# Fitting a helical minibinder to the sheet of a DUF4128 protein

The site on this DUF4128 domain-containing protein from Hyphomicrobiales posed a problem of mixed chemistry. Its strands presented leucines, prolines and exposed backbone groups, with charged residues, amides and a loop tryptophan close by. A binder had to cover the nonpolar surface while accommodating polar groups that would otherwise face water.

Target sequence: MAAGTDAIIFKAVTDRLLALPGVLPIAAPNVVFPAAGQPLPPKYLRLAFLPNQTRQITMGNDPQQKRGLFQVSVVWPVGQGIIGALDVADQVIDHFKNQTLFASGVKITISSEPWAAGPLQEGERVQIPVTIPYIAFEPEN

Starting binder, 65 residues: DQAIDELIMAHLLAGRSPAEFDRALLELGYSEAERRELVAEYANYREEFQRQQAELRRGARGGHQ

Modelled complex:
């Protein structure tokens, strides 16, 4: 059953993000974006999911703890300032800080306060990456 | 801890190599054992981060393929 835990984690954190009121359009792995025939929105969120092997846990058969980084980058048009992007980044930070999520028997804890980096210019866009670290505990089966 | 995760993400966003990350850890006073563990973690994150970013940028351009 171990093969499904990262998918469970990713779905849970993505579902949490989608629950943010007024959430911008989301470019997520394995999701069509933009929708067929639609232009790229001027403002959107870009997701990255970076699961990693357990840090600081004994080797081998230890444990059901999984760590990783979930990133939500706020993408904004160049030339429109960044205050709106920073406000969205703060909303994402507040939405995830101090949260514990439960999905399909997996407990997912936001392991430290999320933080924003940037701004980083990317062509005609600027991004404010928000990093959300997590620790997840998978069920013993 | 949060300080290490911040350093990792800063390097990922800058596109730095594992060797560059190791050098930064050395300059910050991390031991050889600590650097070995952290550099391995960074390399794994970097490979996956770059793969995901390339995929998302390709899709976000809205073009064919």
């Amino acid at each position: 059953m171990a093969a499904g835990t990262d998918a469970i984690i990713f779905k849970a954190v993505t579902d949490r993000l989608l629950a943010l009121p007024g959430v911008l359009p989301i470019a997520a792995p394995n999701v069509v974006f933009p929708a067929a025939g639609q232009p790229l929105p001027p403002k959107y969120l870009r997701l990255a999911f970076l699961p990693n092997q357990t840090r600081q846990i004994t080797m081998g058969n230890d444990p059901q703890q999984k760590r990783g980084l979930f990133q939500v980058s706020v993408v904004w048009p160049v030339g429109q300032g960044i205050i709106g992007a920073l406000d969205v980044a703060d909303q994402v930070i507040d939405h995830f800080k101090n949260q514990t999520l439960f999905a399909s028997g997996v407990k997912i804890t936001i392991s430290s306060e999320p933080w924003a980096a940037g701004p980083l210019q990317e062509g005609e866009r600027v991004q404010i990456p928000v990093t959300i670290p997590y620790i997840a505990f998978e069920p013993e089966n | 801890d949060q300080a290490i995760d911040e350093l990792i993400m800063a390097h990922l966003l800058a596109g730095r190599s594992p060797a560059e990350f190791d050098r930064a850890l050395l300059e910050l006073g991390y031991s050889e054992a600590e650097r070995r563990e952290l550099v391995a973690e960074y390399a794994n994150y970097r490979e996956e981060f770059q793969r995901q970013q390339a995929e998302l940028r390709r899709g976000a351009r809205g073009g064919h393929q």

Every structure and effect described here came from a computational prediction of the interface, not from measurement.

## Step 1: phenylalanine 49 to valine

Changing phenylalanine 49 to valine, in binder helix 3, was computed to be unfavorable. The ring had rested on the target's Ala48 and Leu50, and without it the binder could not be placed reliably. Valine was probably too short to cover that nonpolar patch.

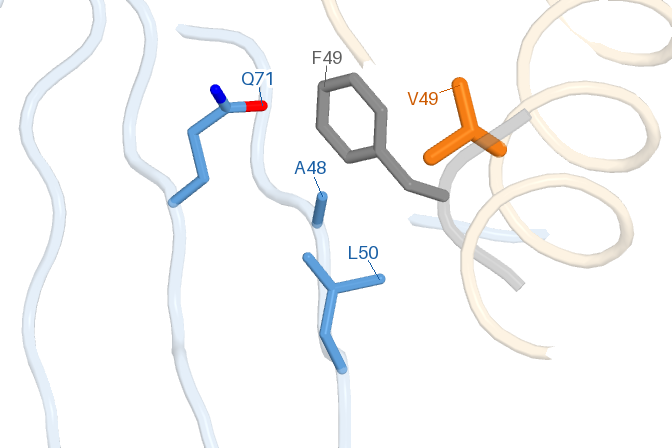
Phenylalanine 49 to valine, with the old side chain gray, the new one orange and target residues Ala48, Leu50 and Gln71 blue. Here and below, any dashes link polar atoms that lie close in one sampled model; a bond that most other predictions lack is treated as absent in the text.

## Step 2: methionine 9 to tyrosine

In helix 1, methionine 9 to tyrosine was computed to be unfavorable. Methionine had lain against the target's Leu69 and Thr131, whereas the variant's docking was uncertain. A rigid ring may not have fitted where a flexible chain did.

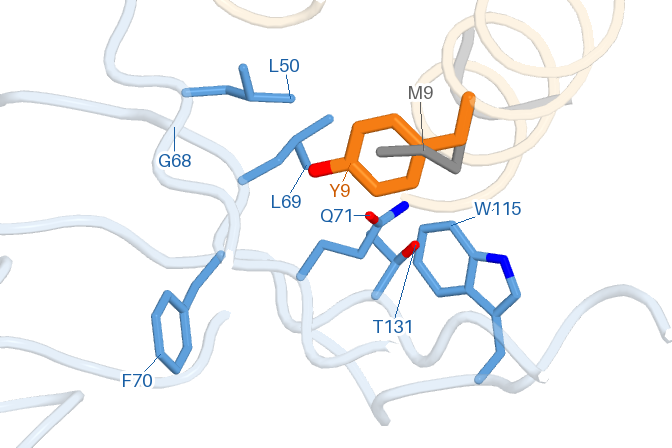
Methionine 9 to tyrosine, overlaid on the earlier pose near target Leu69, Trp115 and Thr131.

## Step 3: asparagine 44 to threonine

Asparagine 44 to threonine, in helix 3, was computed to be neutral. Asparagine had no lasting partner and threonine only grazed the target's Gln53, so little seemed at stake. The starting design remained the running best.

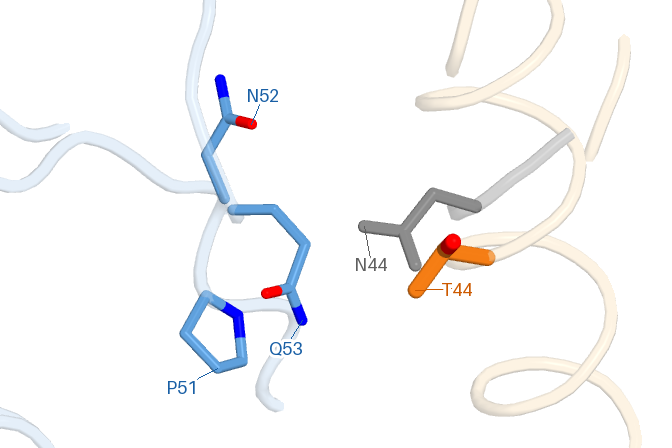
Asparagine 44 to threonine beside target Pro51, Asn52 and Gln53.

## Step 4: aspartate 5 to alanine

The computed effect of aspartate 5 to alanine, in helix 1, was unfavorable. Aspartate had formed a salt bridge with the target's Arg55 and touched Leu69, and the variant had no dependable binding mode. Lost charge, lost packing or both could have been responsible.

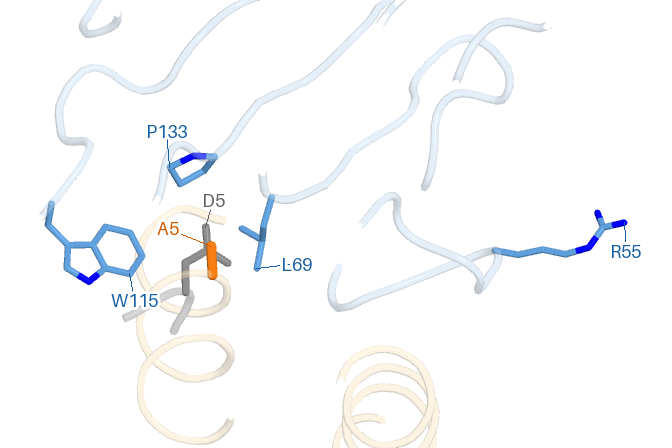
Aspartate 5 to alanine near target Arg55, Leu69 and Trp115.

## Step 5: glutamine 53 to tyrosine

Glutamine 53 to tyrosine, in helix 3, made little computed difference and was not kept. Glutamine had brushed the target's Arg46, Ala48 and Gln71, while tyrosine lay against Glu122 and hydrogen-bonded to it. Binder Asp1 also gained salt bridges to target Arg55 and Arg67. Why these additions brought no benefit was unclear.

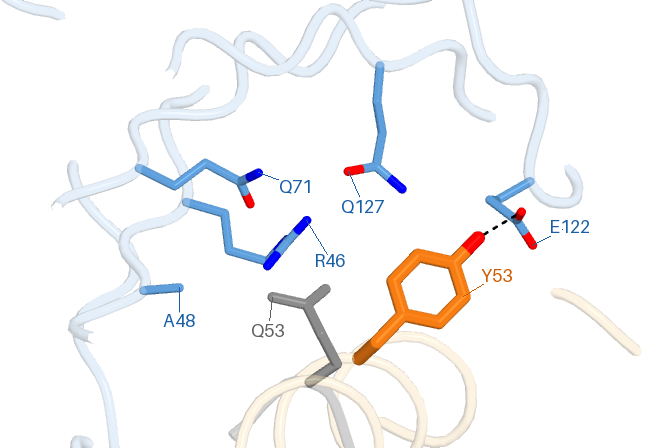
Glutamine 53 to tyrosine among target Arg46, Gln71 and Glu122.

## Step 6: glutamate 6 to leucine

Glutamate 6 to leucine, in helix 1, was computed to be unfavorable. Glutamate had leaned on the target's Trp115. Leucine might seem a natural partner for an indole ring, yet the complex became poorly defined, suggesting that the polar tip mattered.

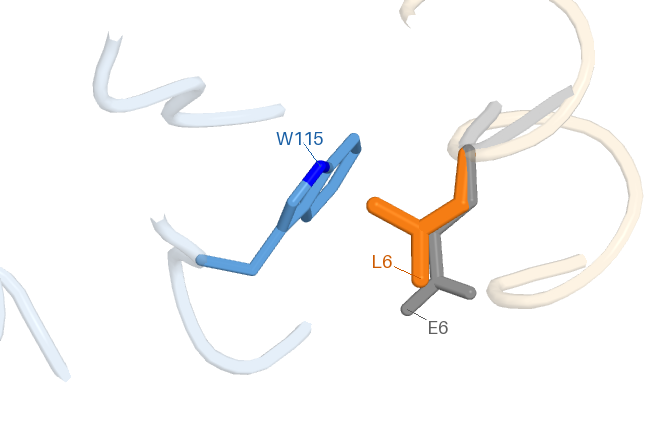
Glutamate 6 to leucine, overlaid on the earlier pose beside target Trp115.

## Step 7: glutamate 48 to glutamine

Glutamate 48 to glutamine, in helix 3, was computed to be strongly favorable, and this variant became the running best. Glutamate had rested on the target's Leu50; glutamine instead packed against Pro51 and hydrogen-bonded to its backbone. An amide can donate a hydrogen bond, unlike a carboxylate, and costs less to withdraw from water, either of which could have helped.

Elsewhere, binder Glu41 and Asn44 gained packing against target Asn52 and Thr54, respectively. Binder Asp5 and Glu41 lost their salt bridges to target Arg55, so those were apparently dispensable.

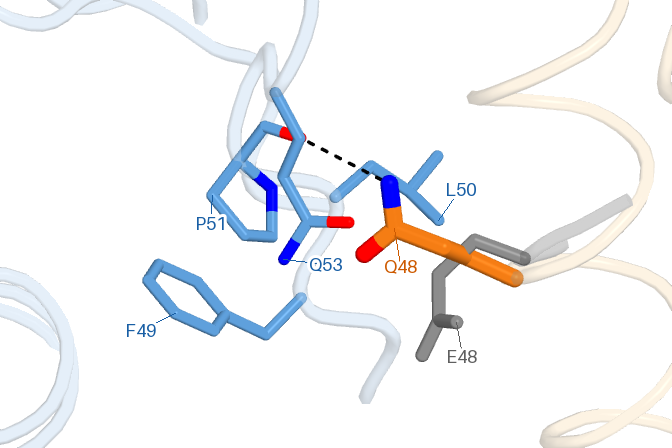
Glutamate 48 to glutamine near target Phe49, Leu50 and Pro51.

## Step 8: glutamine 48 to threonine

Against the new running best, glutamine 48 to threonine was computed to be neutral, and glutamine stayed. Threonine gave up the bond to the target's Pro51 and settled on Leu50, while binder Tyr45 gained a hydrogen bond to target Asn52. Removing the charge at position 48 may therefore have mattered more than making that particular backbone bond.

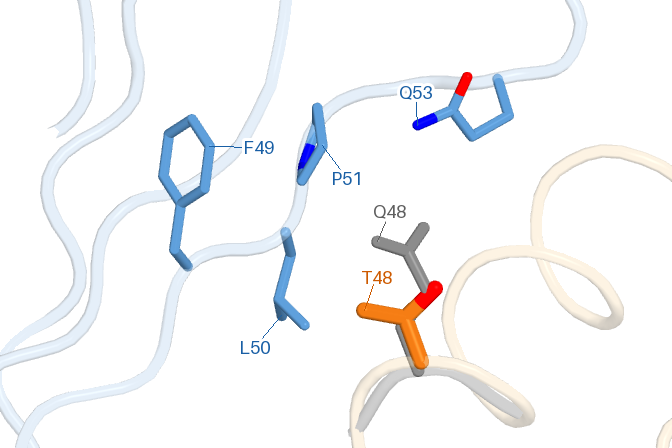
Glutamine 48 to threonine beside target Leu50 and Pro51.

## Step 9: glutamate 6 to phenylalanine

The substitution of glutamate 6 to phenylalanine was computed to be strongly unfavorable. The ring still met the target's Trp115, but binder Asp5 lost its own contact with that tryptophan, and binder Asn44 left target Thr54. A bulky nonpolar group may have disturbed the seating of helix 1.

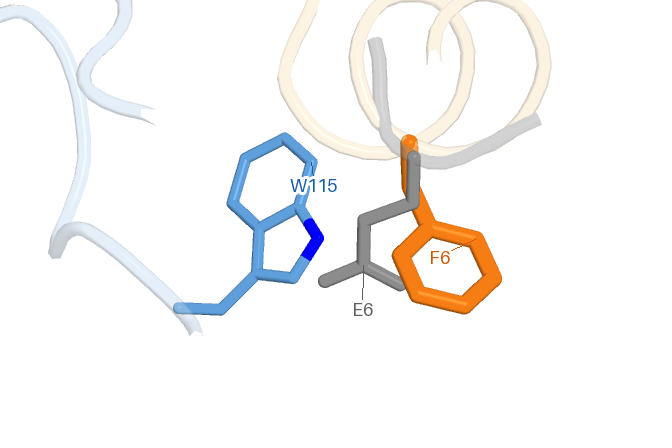
Glutamate 6 to phenylalanine next to target Trp115.

## Step 10: glutamate 6 to glutamine

Glutamate 6 to glutamine left the computed outcome essentially unchanged and was not carried forward. Glutamine preserved the contact with the target's Trp115. Set beside leucine and phenylalanine, it suggested that this position needed polarity but not necessarily charge.

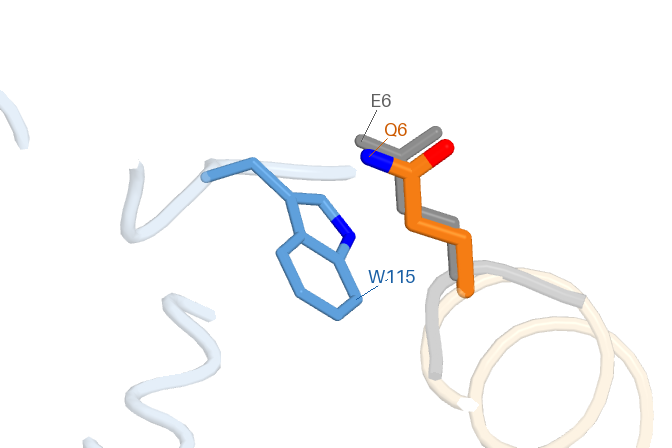
Glutamate 6 to glutamine next to target Trp115.

## Step 11: glutamate 41 to arginine

A charge reversal in helix 3, glutamate 41 to arginine, was computed to be neutral and was not retained. Glutamate had hydrogen-bonded to the target's Asn52 and paired with Arg67. Arginine stayed against Asn52 and bonded to Gln56, which perhaps offset the cost of sitting near the positive Arg67.

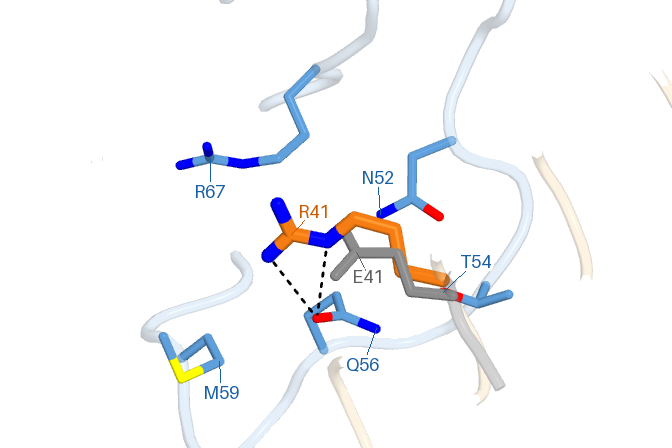
Glutamate 41 to arginine among target Asn52, Gln56 and Arg67.

## Step 12: glutamine 48 to leucine

For glutamine 48 to leucine, the computed effect was unfavorable. Leucine exchanged the backbone bond at the target's Pro51 for packing against Leu50, and binder Met9 and Asn44 lost contact with target Leu69 and Thr54, respectively. Threonine had made the same exchange at position 48 without penalty, so an uncharged polar group seemed to suit this spot better than pure hydrocarbon.

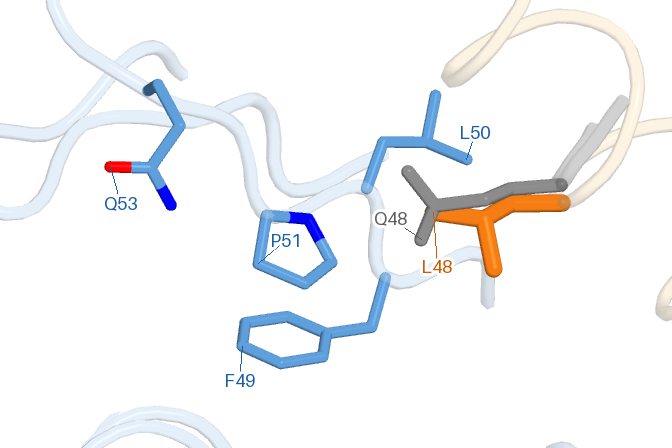
Glutamine 48 to leucine beside target Leu50 and Pro51.

## Step 13: methionine 9 to proline

Methionine 9 to proline was computed to be highly unfavorable. Methionine had covered the target's Leu69 and Thr131, and no convincing arrangement emerged for the variant. Proline lacks both methionine's reach and a backbone amide hydrogen, so it probably distorted helix 1 as well as removing packing.

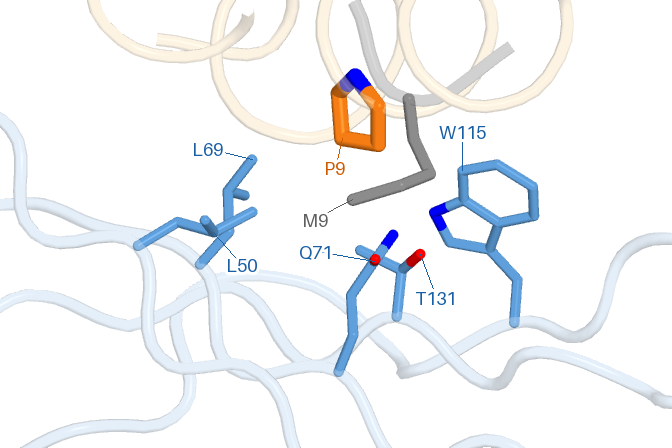
Methionine 9 to proline near target Leu69, Trp115 and Thr131.

## Step 14: alanine 60 to glycine

Late in helix 3, alanine 60 to glycine had no appreciable computed effect, and alanine stayed. Its methyl group had only skimmed the target's Phe33 and Leu40, and glycine kept a faint contact with Phe33, as might be expected of a peripheral position.

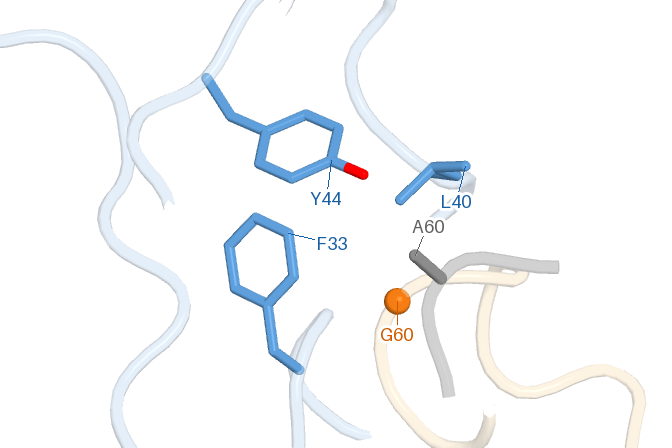
Alanine 60 to glycine near target Phe33, Leu40 and Tyr44.

## Step 15: leucine 56 to phenylalanine

Leucine 56 to phenylalanine, in helix 3, was computed to be favorable and joined Gln48 in the running best. Leucine had lain against the target's Arg46; phenylalanine held that contact and also reached Ala27. The broader ring probably covered more surface, and aromatic faces generally sit well against arginine.

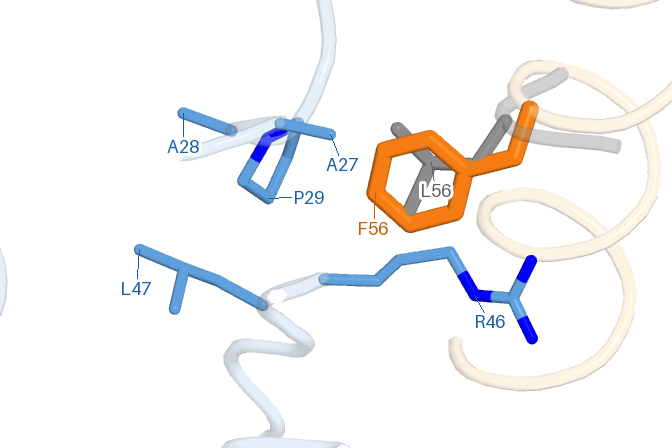
Leucine 56 to phenylalanine among target Ala27, Pro29 and Arg46.

## Step 16: methionine 9 to histidine

Changing methionine 9 to histidine was computed to be strongly unfavorable. In the running best, methionine touched the target's Trp115 and Thr131, but with histidine the binder's placement became doubtful. Like tyrosine, this stiff ring with polar atoms seemed a poor substitute for a pliable nonpolar chain.

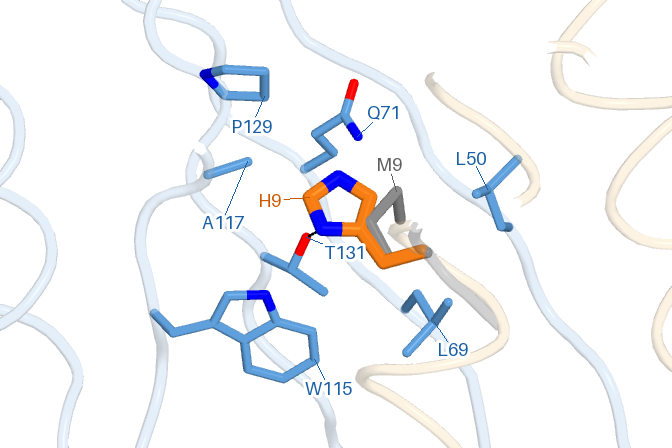
Methionine 9 to histidine near target Leu69, Trp115 and Thr131.

## Step 17: glutamate 41 to aspartate

Glutamate 41 to aspartate was computed to be neutral and was not adopted. The shorter acid lost its packing against the target's Asn52 but kept the hydrogen bond and added another to Thr54, apparently an even trade.

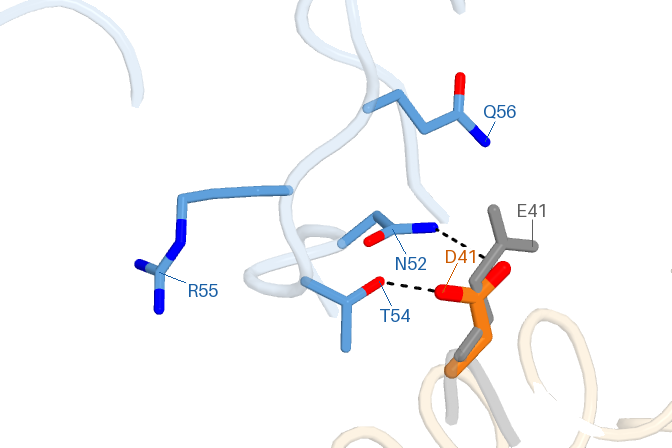
Glutamate 41 to aspartate beside target Asn52 and Thr54.

## The overall best design and what the target favored

The best design carried glutamate 48 to glutamine and leucine 56 to phenylalanine. It ranked far above the start, and its interface was predicted with confidence.

Final sequence: DQAIDELIMAHLLAGRSPAEFDRALLELGYSEAERRELVAEYANYREQFQRQQAEFRRGARGGHQ

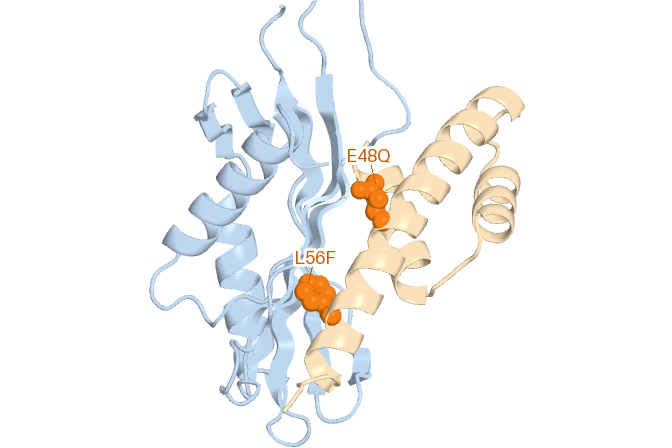
The final complex, with the target pale blue, the binder pale orange and the substituted side chains Gln48 and Phe56 as orange spheres.

The predictions favored an interface carried by two helices. On helix 1, binder Met9 and Leu13 supplied nonpolar packing, the former on target Trp115 and Thr131 and the latter, never varied, on Leu120 and Pro129. Position 9 preferred flexible methionine to tyrosine, histidine or proline. Beside the target's tryptophan, binder position 6 did best with glutamate or glutamine, and position 5 with aspartate over alanine.

On helix 3, the predictions favored phenylalanine at position 49, over target Ala48 and Leu50, and at position 56, against target Ala27 and Arg46. Position 48 called for an uncharged polar side chain, glutamine or threonine. Binder Tyr45 packed around target Leu50 and Leu69, and binder Gln52 bonded to the backbone of target Phe49, though neither was varied. Positions 41, 44, 53 and 60 tolerated the substitutions tried.

The choices to avoid, as modelled, were a negative charge at position 48, hydrophobic replacements for the polar residues at 6 and 48, a smaller side chain at 49, and a ring at 9. Extra salt bridges alone were no assurance of better predicted binding.